User: The target is a bacterial chorismate mutase.

Target sequence: MTVCRGIRGATIAEENTADGIYSATKELLDGLIEGNSIIEREVAAVYFTMTPDLNAVFPAAVARQAGWNNTALMGGTEIAVPGSLTKCIRILILLNTDKEPQELVNLYLRGTDALRRQGVESI

Starting minibinder: SLDEVLSRKKAKKLAKLILKVGKKLAKEDGGSLSKTKQVKKLYKARFERHKKITKRDIRLMAESAASAFEIDAKELFKEFKKAQ

Here is the predicted structure of the unmutated complex.
Amino acid sequence: MTVCRGIRGATIAEENTADGIYSATKELLDGLIEGNSIIEREVAAVYFTMTPDLNAVFPAAVARQAGWNNTALMGGTEIAVPGSLTKCIRILILLNTDKEPQELVNLYLRGTDALRRQGVESI
Amino acid sequence: SLDEVLSRKKAKKLAKLILKVGKKLAKEDGGSLSKTKQVKKLYKARFERHKKITKRDIRLMAESAASAFEIDAKELFKEFKKAQ
């Protein structure tokens, strides 16, 4: 039985440059694809957010360059809560799958695993 | 350098070591082993999709295991380095 489930990831871009954002986003997206055996046909949408200090390039370009031309992609700015992480990129994938939640992998790279432990992402 | 290319034999040995250390830490630190199969699939997919495996790929594998096992990534790196 196929249902829509969310897969989440976060990482840090070391610099606000096109290359820095692109490489960090690609690293995260590739990990999510590999860890969940994702094929484009299963993907309903992908959302990319960046904290306000990242604005050099659209992170959604990573999915287009991977050949995901039939998938809805959206980018946005992360809510700028005081004290939150800087230079943070997040990905949310909405996936049509018959996998149970315990079979899906979220990824928190480059020190963003604190988001998981603080309960912000635990829901 | 993180761009250093590893032989595939050495990279597979390091990936096995990451899993061994990660499972140990998960047991000790209250993490989770429920996604072990998925971590192994991620590693297999990485080897299949990439002709060259670098030290950066090894770091990504370690971070991915820490994420899946719900353990501290810095602690996993530290213990992995000690075990090498």
């Amino acid at each position: 039985m196929t249902v829509c489930r969310g897969i989440r990831g976060a990482t840090i871009a070391e610099e606000n440059t096109a290359d820095g954002i692109y490489s960090a986003t690609k690293e995260l997206l590739d990990g999510l694809i590999e860890g969940n055996s994702i094929i484009e046909r299963e993907v309903a949408a992908v959302y990319f957010t960046m904290t306000p200090d990242l604005n050099a390039v659209f992170p959604a370009a990573v999915a287009r360059q991977a050949g995901w031309n039939n998938t809805a992609l959206m980018g946005g700015t992360e809510i700028a809560v005081p004290g939150s992480l800087t230079k943070c990129i997040r990905i949310l994938i909405l996936l049509n799958t018959d996998k149970e939640p315990q079979e899906l992998v979220n990824l928190y790279l480059r020190g963003t695993d604190a988001l998981r432990r603080q309960g912000v992402e635990s829901i | 350098s993180l761009d250093e290319v590893l032989s595939r034999k050495k990279a597979k040995k390091l990936a096995k070591l990451i899993l061994k250390v990660g499972k140990k830490l998960a047991k000790e630190d209250g993490g989770s082993l429920s996604k072990t199969k998925q971590v192994k699939k991620l590693y297999k997919a990485r080897f299949e999709r990439h002709k060259k495996i670098t030290k950066r790929d090894i770091r990504l594998m370690a971070e991915s295991a820490a994420s899946a096992f719900e353990i501290d990534a810095k602690e996993l790196f530290k213990e992995f380095k000690k075990a090498q």

Reply: Every structure and every effect on binding discussed here is computed, not measured.

User: The first round is L42M. In the binder's second helix, L42 rests against the target's G35 and L107. What happens?

Reply: This substitution is predicted to boost binding greatly, and the variant becomes the reference, the design to beat. M42 lies against target E34 and G35, while the backbones of binder I71 and A73 lose hydrogen bonds to target R116 and D113. Flexible, unbranched methionine may fit the target helix better, though the contacts alone don't explain so large a gain.

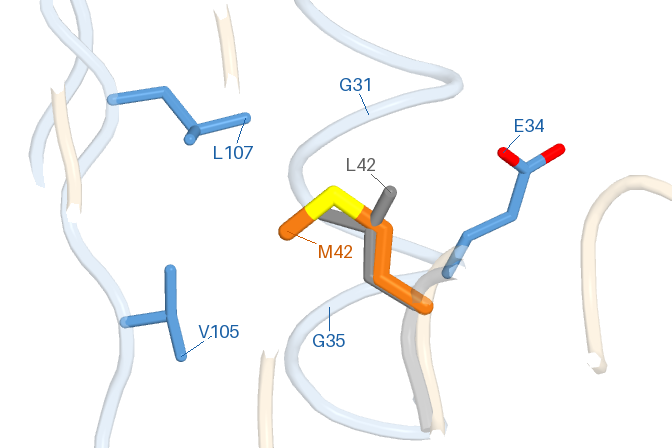
L42M near target E34, G35 and L107, with the old side chain gray, the new one orange and target residues blue. Here and below, any dashes link polar atoms that lie close in one sampled model; a bond that most other predictions lack is treated as absent in the text.

User: What about R59I, in the binder's third helix? R59 has no consistent contact with the target.

Reply: Predicted binding diminishes sharply, so R59 stays. I59 finds no partner either. Binder R56 and E63 gain contacts, but R46 and H50 lose their hold on target E34. The effect appears indirect, perhaps a shift in how the binder sits.

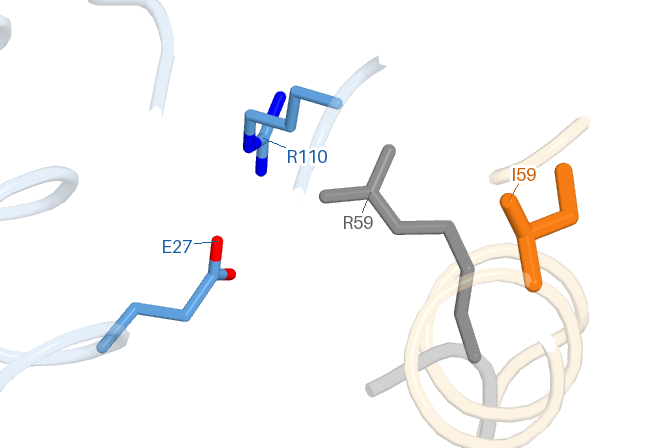
R59I, shown with target E27 and R110.

User: On that helix, L60 touches target E27 and L109. How does L60N fare?

Reply: It is predicted to diminish binding and is dropped. N60 keeps both neighbours and adds a hydrogen bond to E27, but a polar amide is probably a poorer cover for hydrophobic L109.

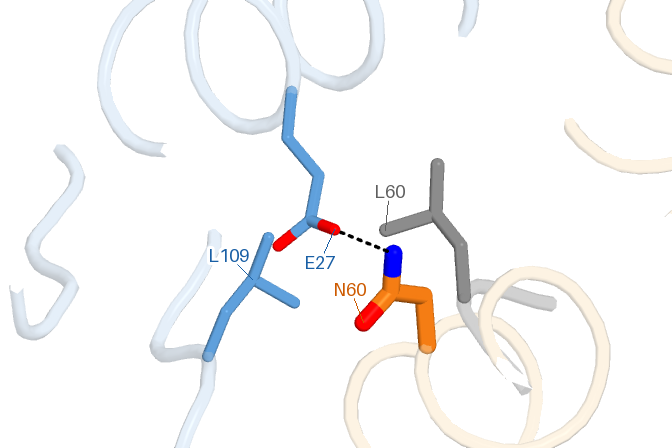
L60N beside target E27 and L109.

User: And S67N? Binder S67, also in the third helix, meets the target strand at L107 and Y108, hydrogen bonding to the Y108 backbone.

Reply: A boost in binding is predicted, and N67 joins M42 in the reference. It keeps the backbone bond, reaches target R116 and adds a hydrogen bond to target D113. The longer amide seems able to bridge polar groups that serine cannot span.

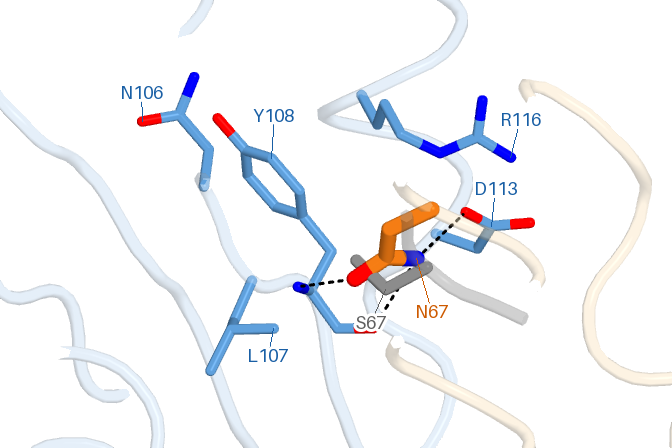
S67N among target L107, Y108, D113 and R116.

User: In a binder loop, D72 sits near the target's similarly negative D113. What does D72P do?

Reply: Predicted binding is about the same, so the reference stands. P72 only grazes D113, and binder L60 loses contact with target E27. Any repulsion relieved may be minor, or offset by proline's rigidity.

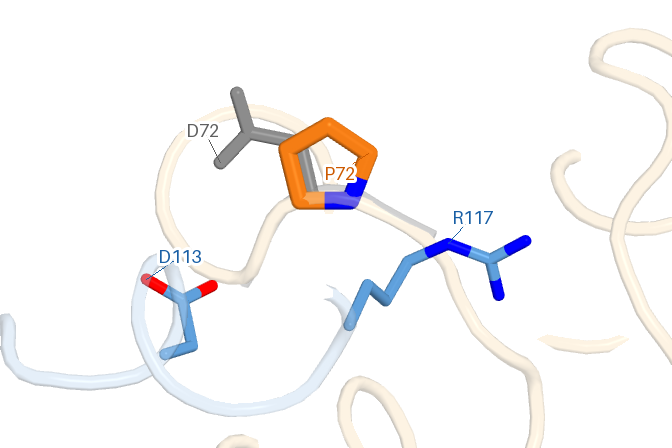
D72P near target D113 and R117.

User: Suppose A66L and A73T come together. Binder A66 just brushes target R116, and the backbone of A73, in the fourth helix, bonds to target D113.

Reply: The pair is predicted to diminish binding greatly and is set aside. L66 still hardly reaches R116, while T73 skims target D113 and R117 without the hydrogen bond. Binder I71 also loses its bond to R116. Extra bulk may disturb this corner, but neither substitution can be singled out.

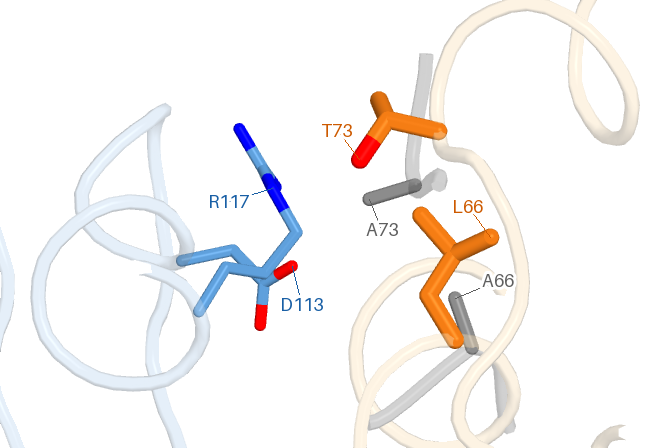
A73T and A66L with target D113 and R117.

User: How about M42Y with A66E? Binder M42 now touches target G31, E34, G35 and L107, while A66 is at the fringe of target R116.

Reply: Binding is expected to fall steeply, and neither is kept. The binder cannot be placed reliably, so its new contacts are unknown. Tyrosine might be too bulky against the target helix, but the glutamate could also be responsible.

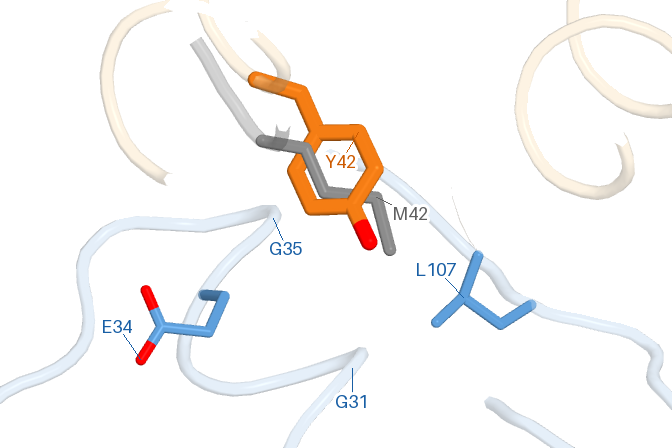
M42Y with target G31, E34, G35 and L107.

User: R46, in the binder's second helix, leans on target E34 and forms a salt bridge with it. What follows from R46K?

Reply: A large loss of predicted binding, so arginine stays. K46 scarcely reaches E34, and binder M42 slips off target G31 and E34. Charge alone seems insufficient here; arginine's reach and broad guanidinium group probably matter.

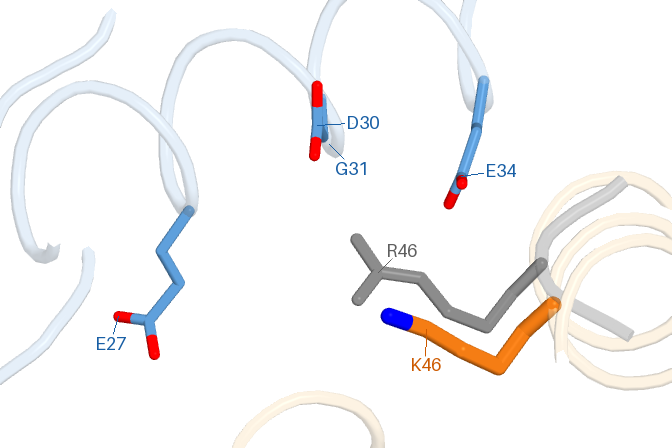
R46K near target D30, G31 and E34.

User: Next is R49F with N67G. Binder R49 forms salt bridges with target D30 and E34; N67 bonds to target Y108 and D113.

Reply: Together they are predicted to diminish binding severely, leaving the reference as it is. No dependable arrangement of the complex emerges. Phenylalanine cannot form salt bridges, and glycine removes the amide and may loosen the helix, so either could be the cause.

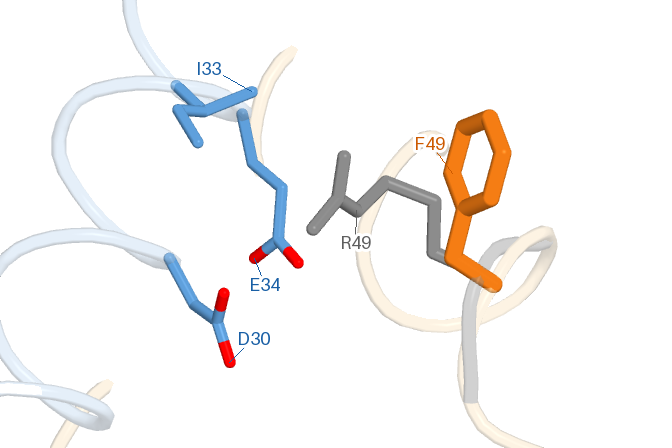
R49F, laid onto the earlier design's pose, with target D30, I33 and E34.

User: What if R49V replaces that same bridging arginine, alongside A45H? Binder A45 also touches target E34.

Reply: Modelled binding drops far below the reference, and both are discarded. The binder's placement is again uncertain. Losing a positive charge beside two acidic residues is a plausible cost, though crowding by histidine cannot be excluded.

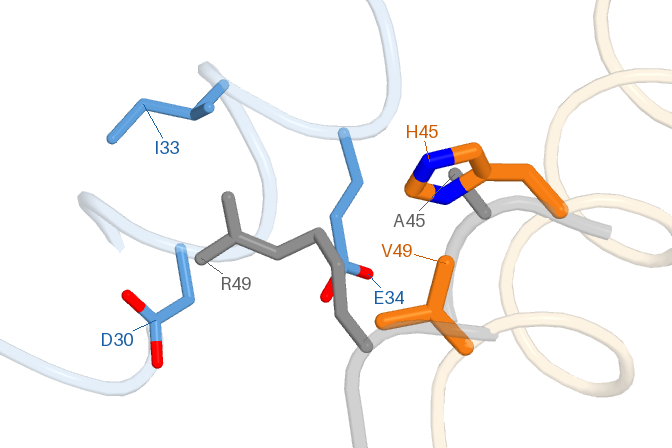
R49V and A45H with target D30, I33 and E34.

User: In the binder's third helix, E63 lies against target L109 and hydrogen bonds to the backbone of target R110. What comes of E63M?

Reply: Predicted binding diminishes greatly, so glutamate remains. The modelled complex is too uncertain to show what M63 touches. Methionine could still cover a leucine but cannot replace a carboxylate's hydrogen bonding, which suggests that the polar tip matters.

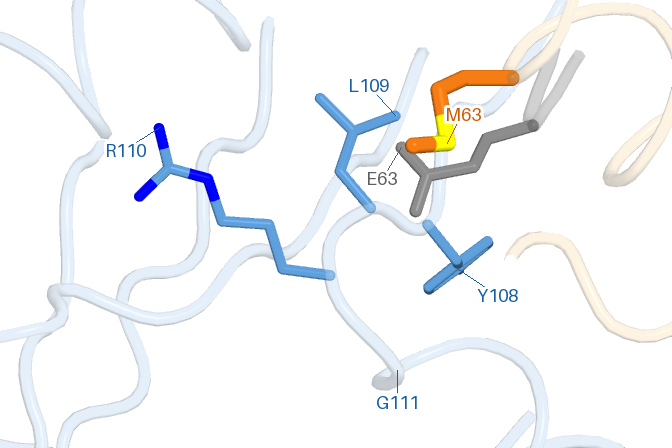
E63M with target Y108, L109, R110 and G111.

User: And R49N with K35H? Besides the arginine facing target D30 and E34, this changes a binder loop lysine that bonds to the backbone of target L104.

Reply: This pair is predicted to diminish binding strongly and is not carried forward. H35 bonds to the backbone of target Q102 instead, and N49 offers E34 a hydrogen bond in place of the salt bridges. A neutral amide may suit the acidic patch less well, but the two effects are entangled.

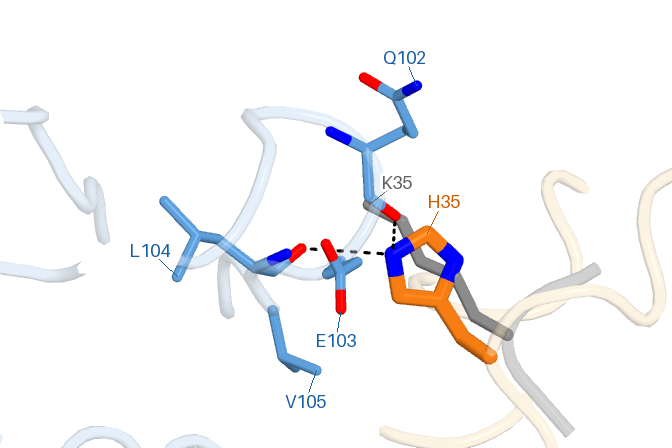
K35H beside target Q102, E103, L104 and V105.

User: What about S64F with E70D? Binder S64, in the third helix, has only glancing contact with target L107, as does loop residue E70 with target R116.

Reply: They are predicted to boost binding, and both enter the reference. F64 nestles against target G35, V105 and L107, while D70 forms a salt bridge with R116. Binder A68 also meets V105, though M42 gives up target G31 and L107. The ring probably fills a hydrophobic gap and the shorter acid may position its charge better; either or both could supply the gain.

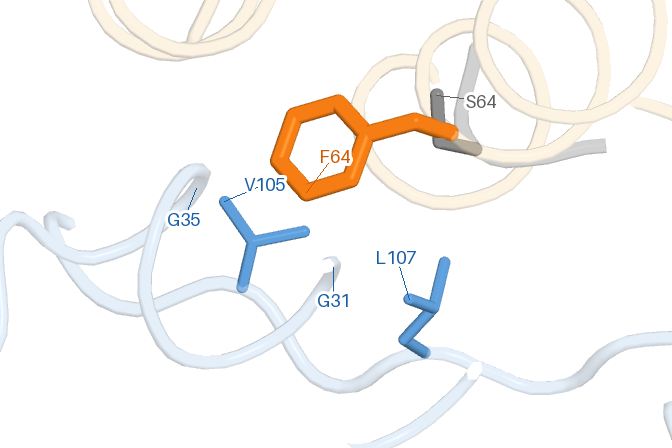
S64F among target G31, G35, V105 and L107.

User: This round pairs Q38L with E63H. Binder Q38, in the second helix, touches target V105 and bonds to the E103 backbone; binder E63 still meets target L109 and the R110 backbone. What is the result?

Reply: Binding is expected to diminish sharply, and the reference keeps its residues. L38 rests on E103 and H63 on L109, but both backbone bonds are gone, and binder K35 trades its bond to target L104 for one to Q102. Losing either polar anchor could account for the drop.

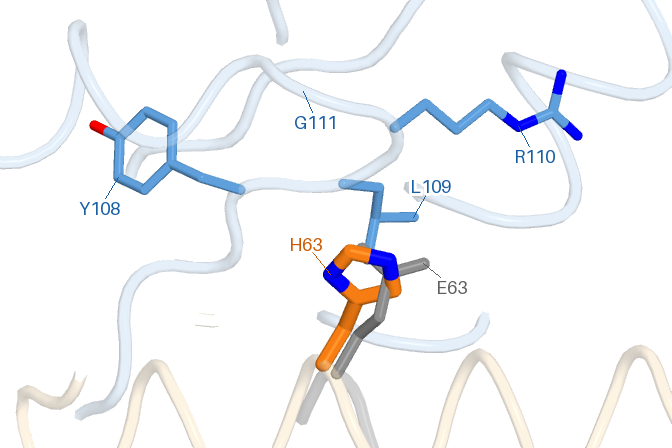
E63H beside target Y108, L109, R110 and G111.

User: What about Q38F with R46M? These replace the glutamine at target E103 and V105 and the arginine bridging to target E34.

Reply: They are predicted to diminish binding heavily, so neither is adopted. There is no trustworthy placement from which to read contacts. Each exchanges a polar partner for a hydrophobic group, a likely cost that cannot be apportioned between them.

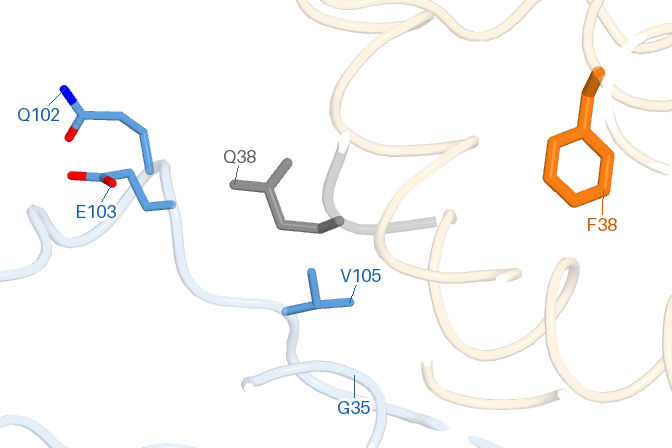
Q38F, laid onto the earlier design's pose, with target G35, Q102, E103 and V105.

User: Binder F64 sits against target G35, V105 and L107. How does F64N fare?

Reply: Computed binding falls a long way, and phenylalanine stays. N64 reaches only L107, and binder A68 loses target V105, although M42 regains target G31 and L107. Since D70 is still present, this supports a role for the large hydrophobic ring itself.

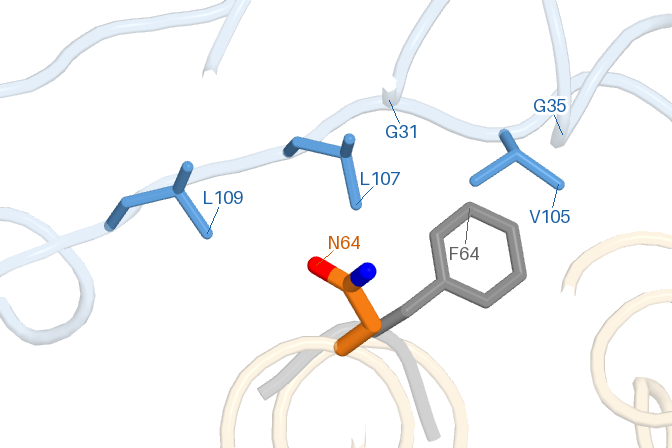
F64N with target G35, V105, L107 and L109.

User: And A45I with R59K? Binder A45 touches target E34, while R59 now lies near the target's similarly positive R110.

Reply: Little changes in predicted binding, so the reference holds. I45 still touches E34, and K59 has no lasting partner. Binder R49 loses its salt bridges, while binder K41, N67 and A73 gain hydrogen bonds to target S37, R116 and D113, respectively. These changes may balance out, hinting that the R49 bridges are not indispensable.

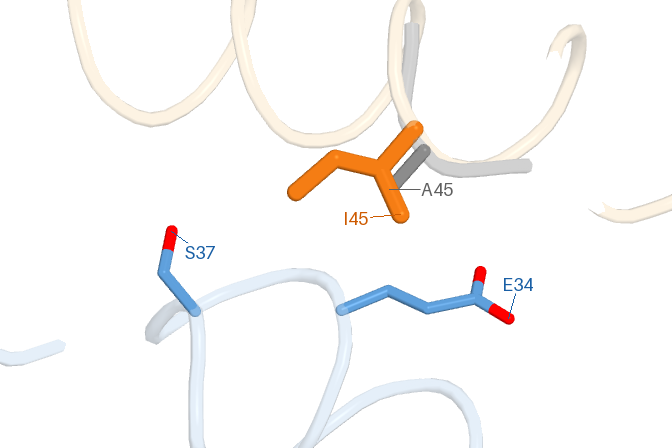
A45I near target E34 and S37.

User: What does N67I do? In the reference, binder N67 touches target L107 and Y108 and bonds to the Y108 backbone.

Reply: It is predicted to diminish binding, and asparagine is retained. I67 lies on target V105 and L107, and contacts shift around binder K35 and Q38. Isoleucine's side chain cannot hydrogen bond to the strand, and hydrophobic contact apparently does not make up for that.

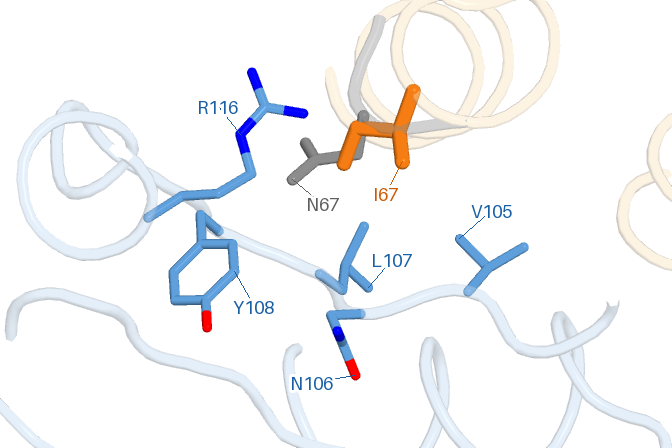
N67I among target V105, L107, Y108 and R116.

User: Which design is best overall?

Reply: The one carrying L42M, S64F, S67N and E70D. It is predicted to bind far better than the start, with a confidently modelled interface.

Its sequence: SLDEVLSRKKAKKLAKLILKVGKKLAKEDGGSLSKTKQVKKMYKARFERHKKITKRDIRLMAEFAANAFDIDAKELFKEFKKAQ

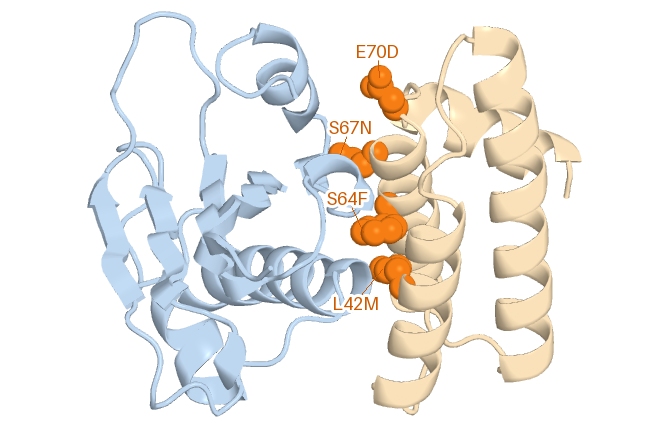
The whole final complex, with the target pale blue, the binder pale orange and side chains that differ from the start as orange spheres.

User: What does this target want from a binder?

Reply: The predictions favor a hydrophobic centre over target G35, V105, L107 and L109, supplied by flexible methionine at binder position 42, leucine at 60 and an aromatic ring at 64. Around it they favor polar side chains that bond to the target backbone, most clearly binder E63 and N67, and possibly K35 and Q38. The target's acidic D30 and E34 suit arginine, with firmer evidence for binder R46 than R49, while binder D70 pairs with target R116, though its own contribution is not isolated.

They argue against asparagine at binder positions 60 or 64, hydrophobic replacements at 63 or 67, lysine at 46 and isoleucine at 59, even though that position makes no steady contact. Larger residues at 66 and tyrosine at 42 also warrant caution, but appear only in paired substitutions.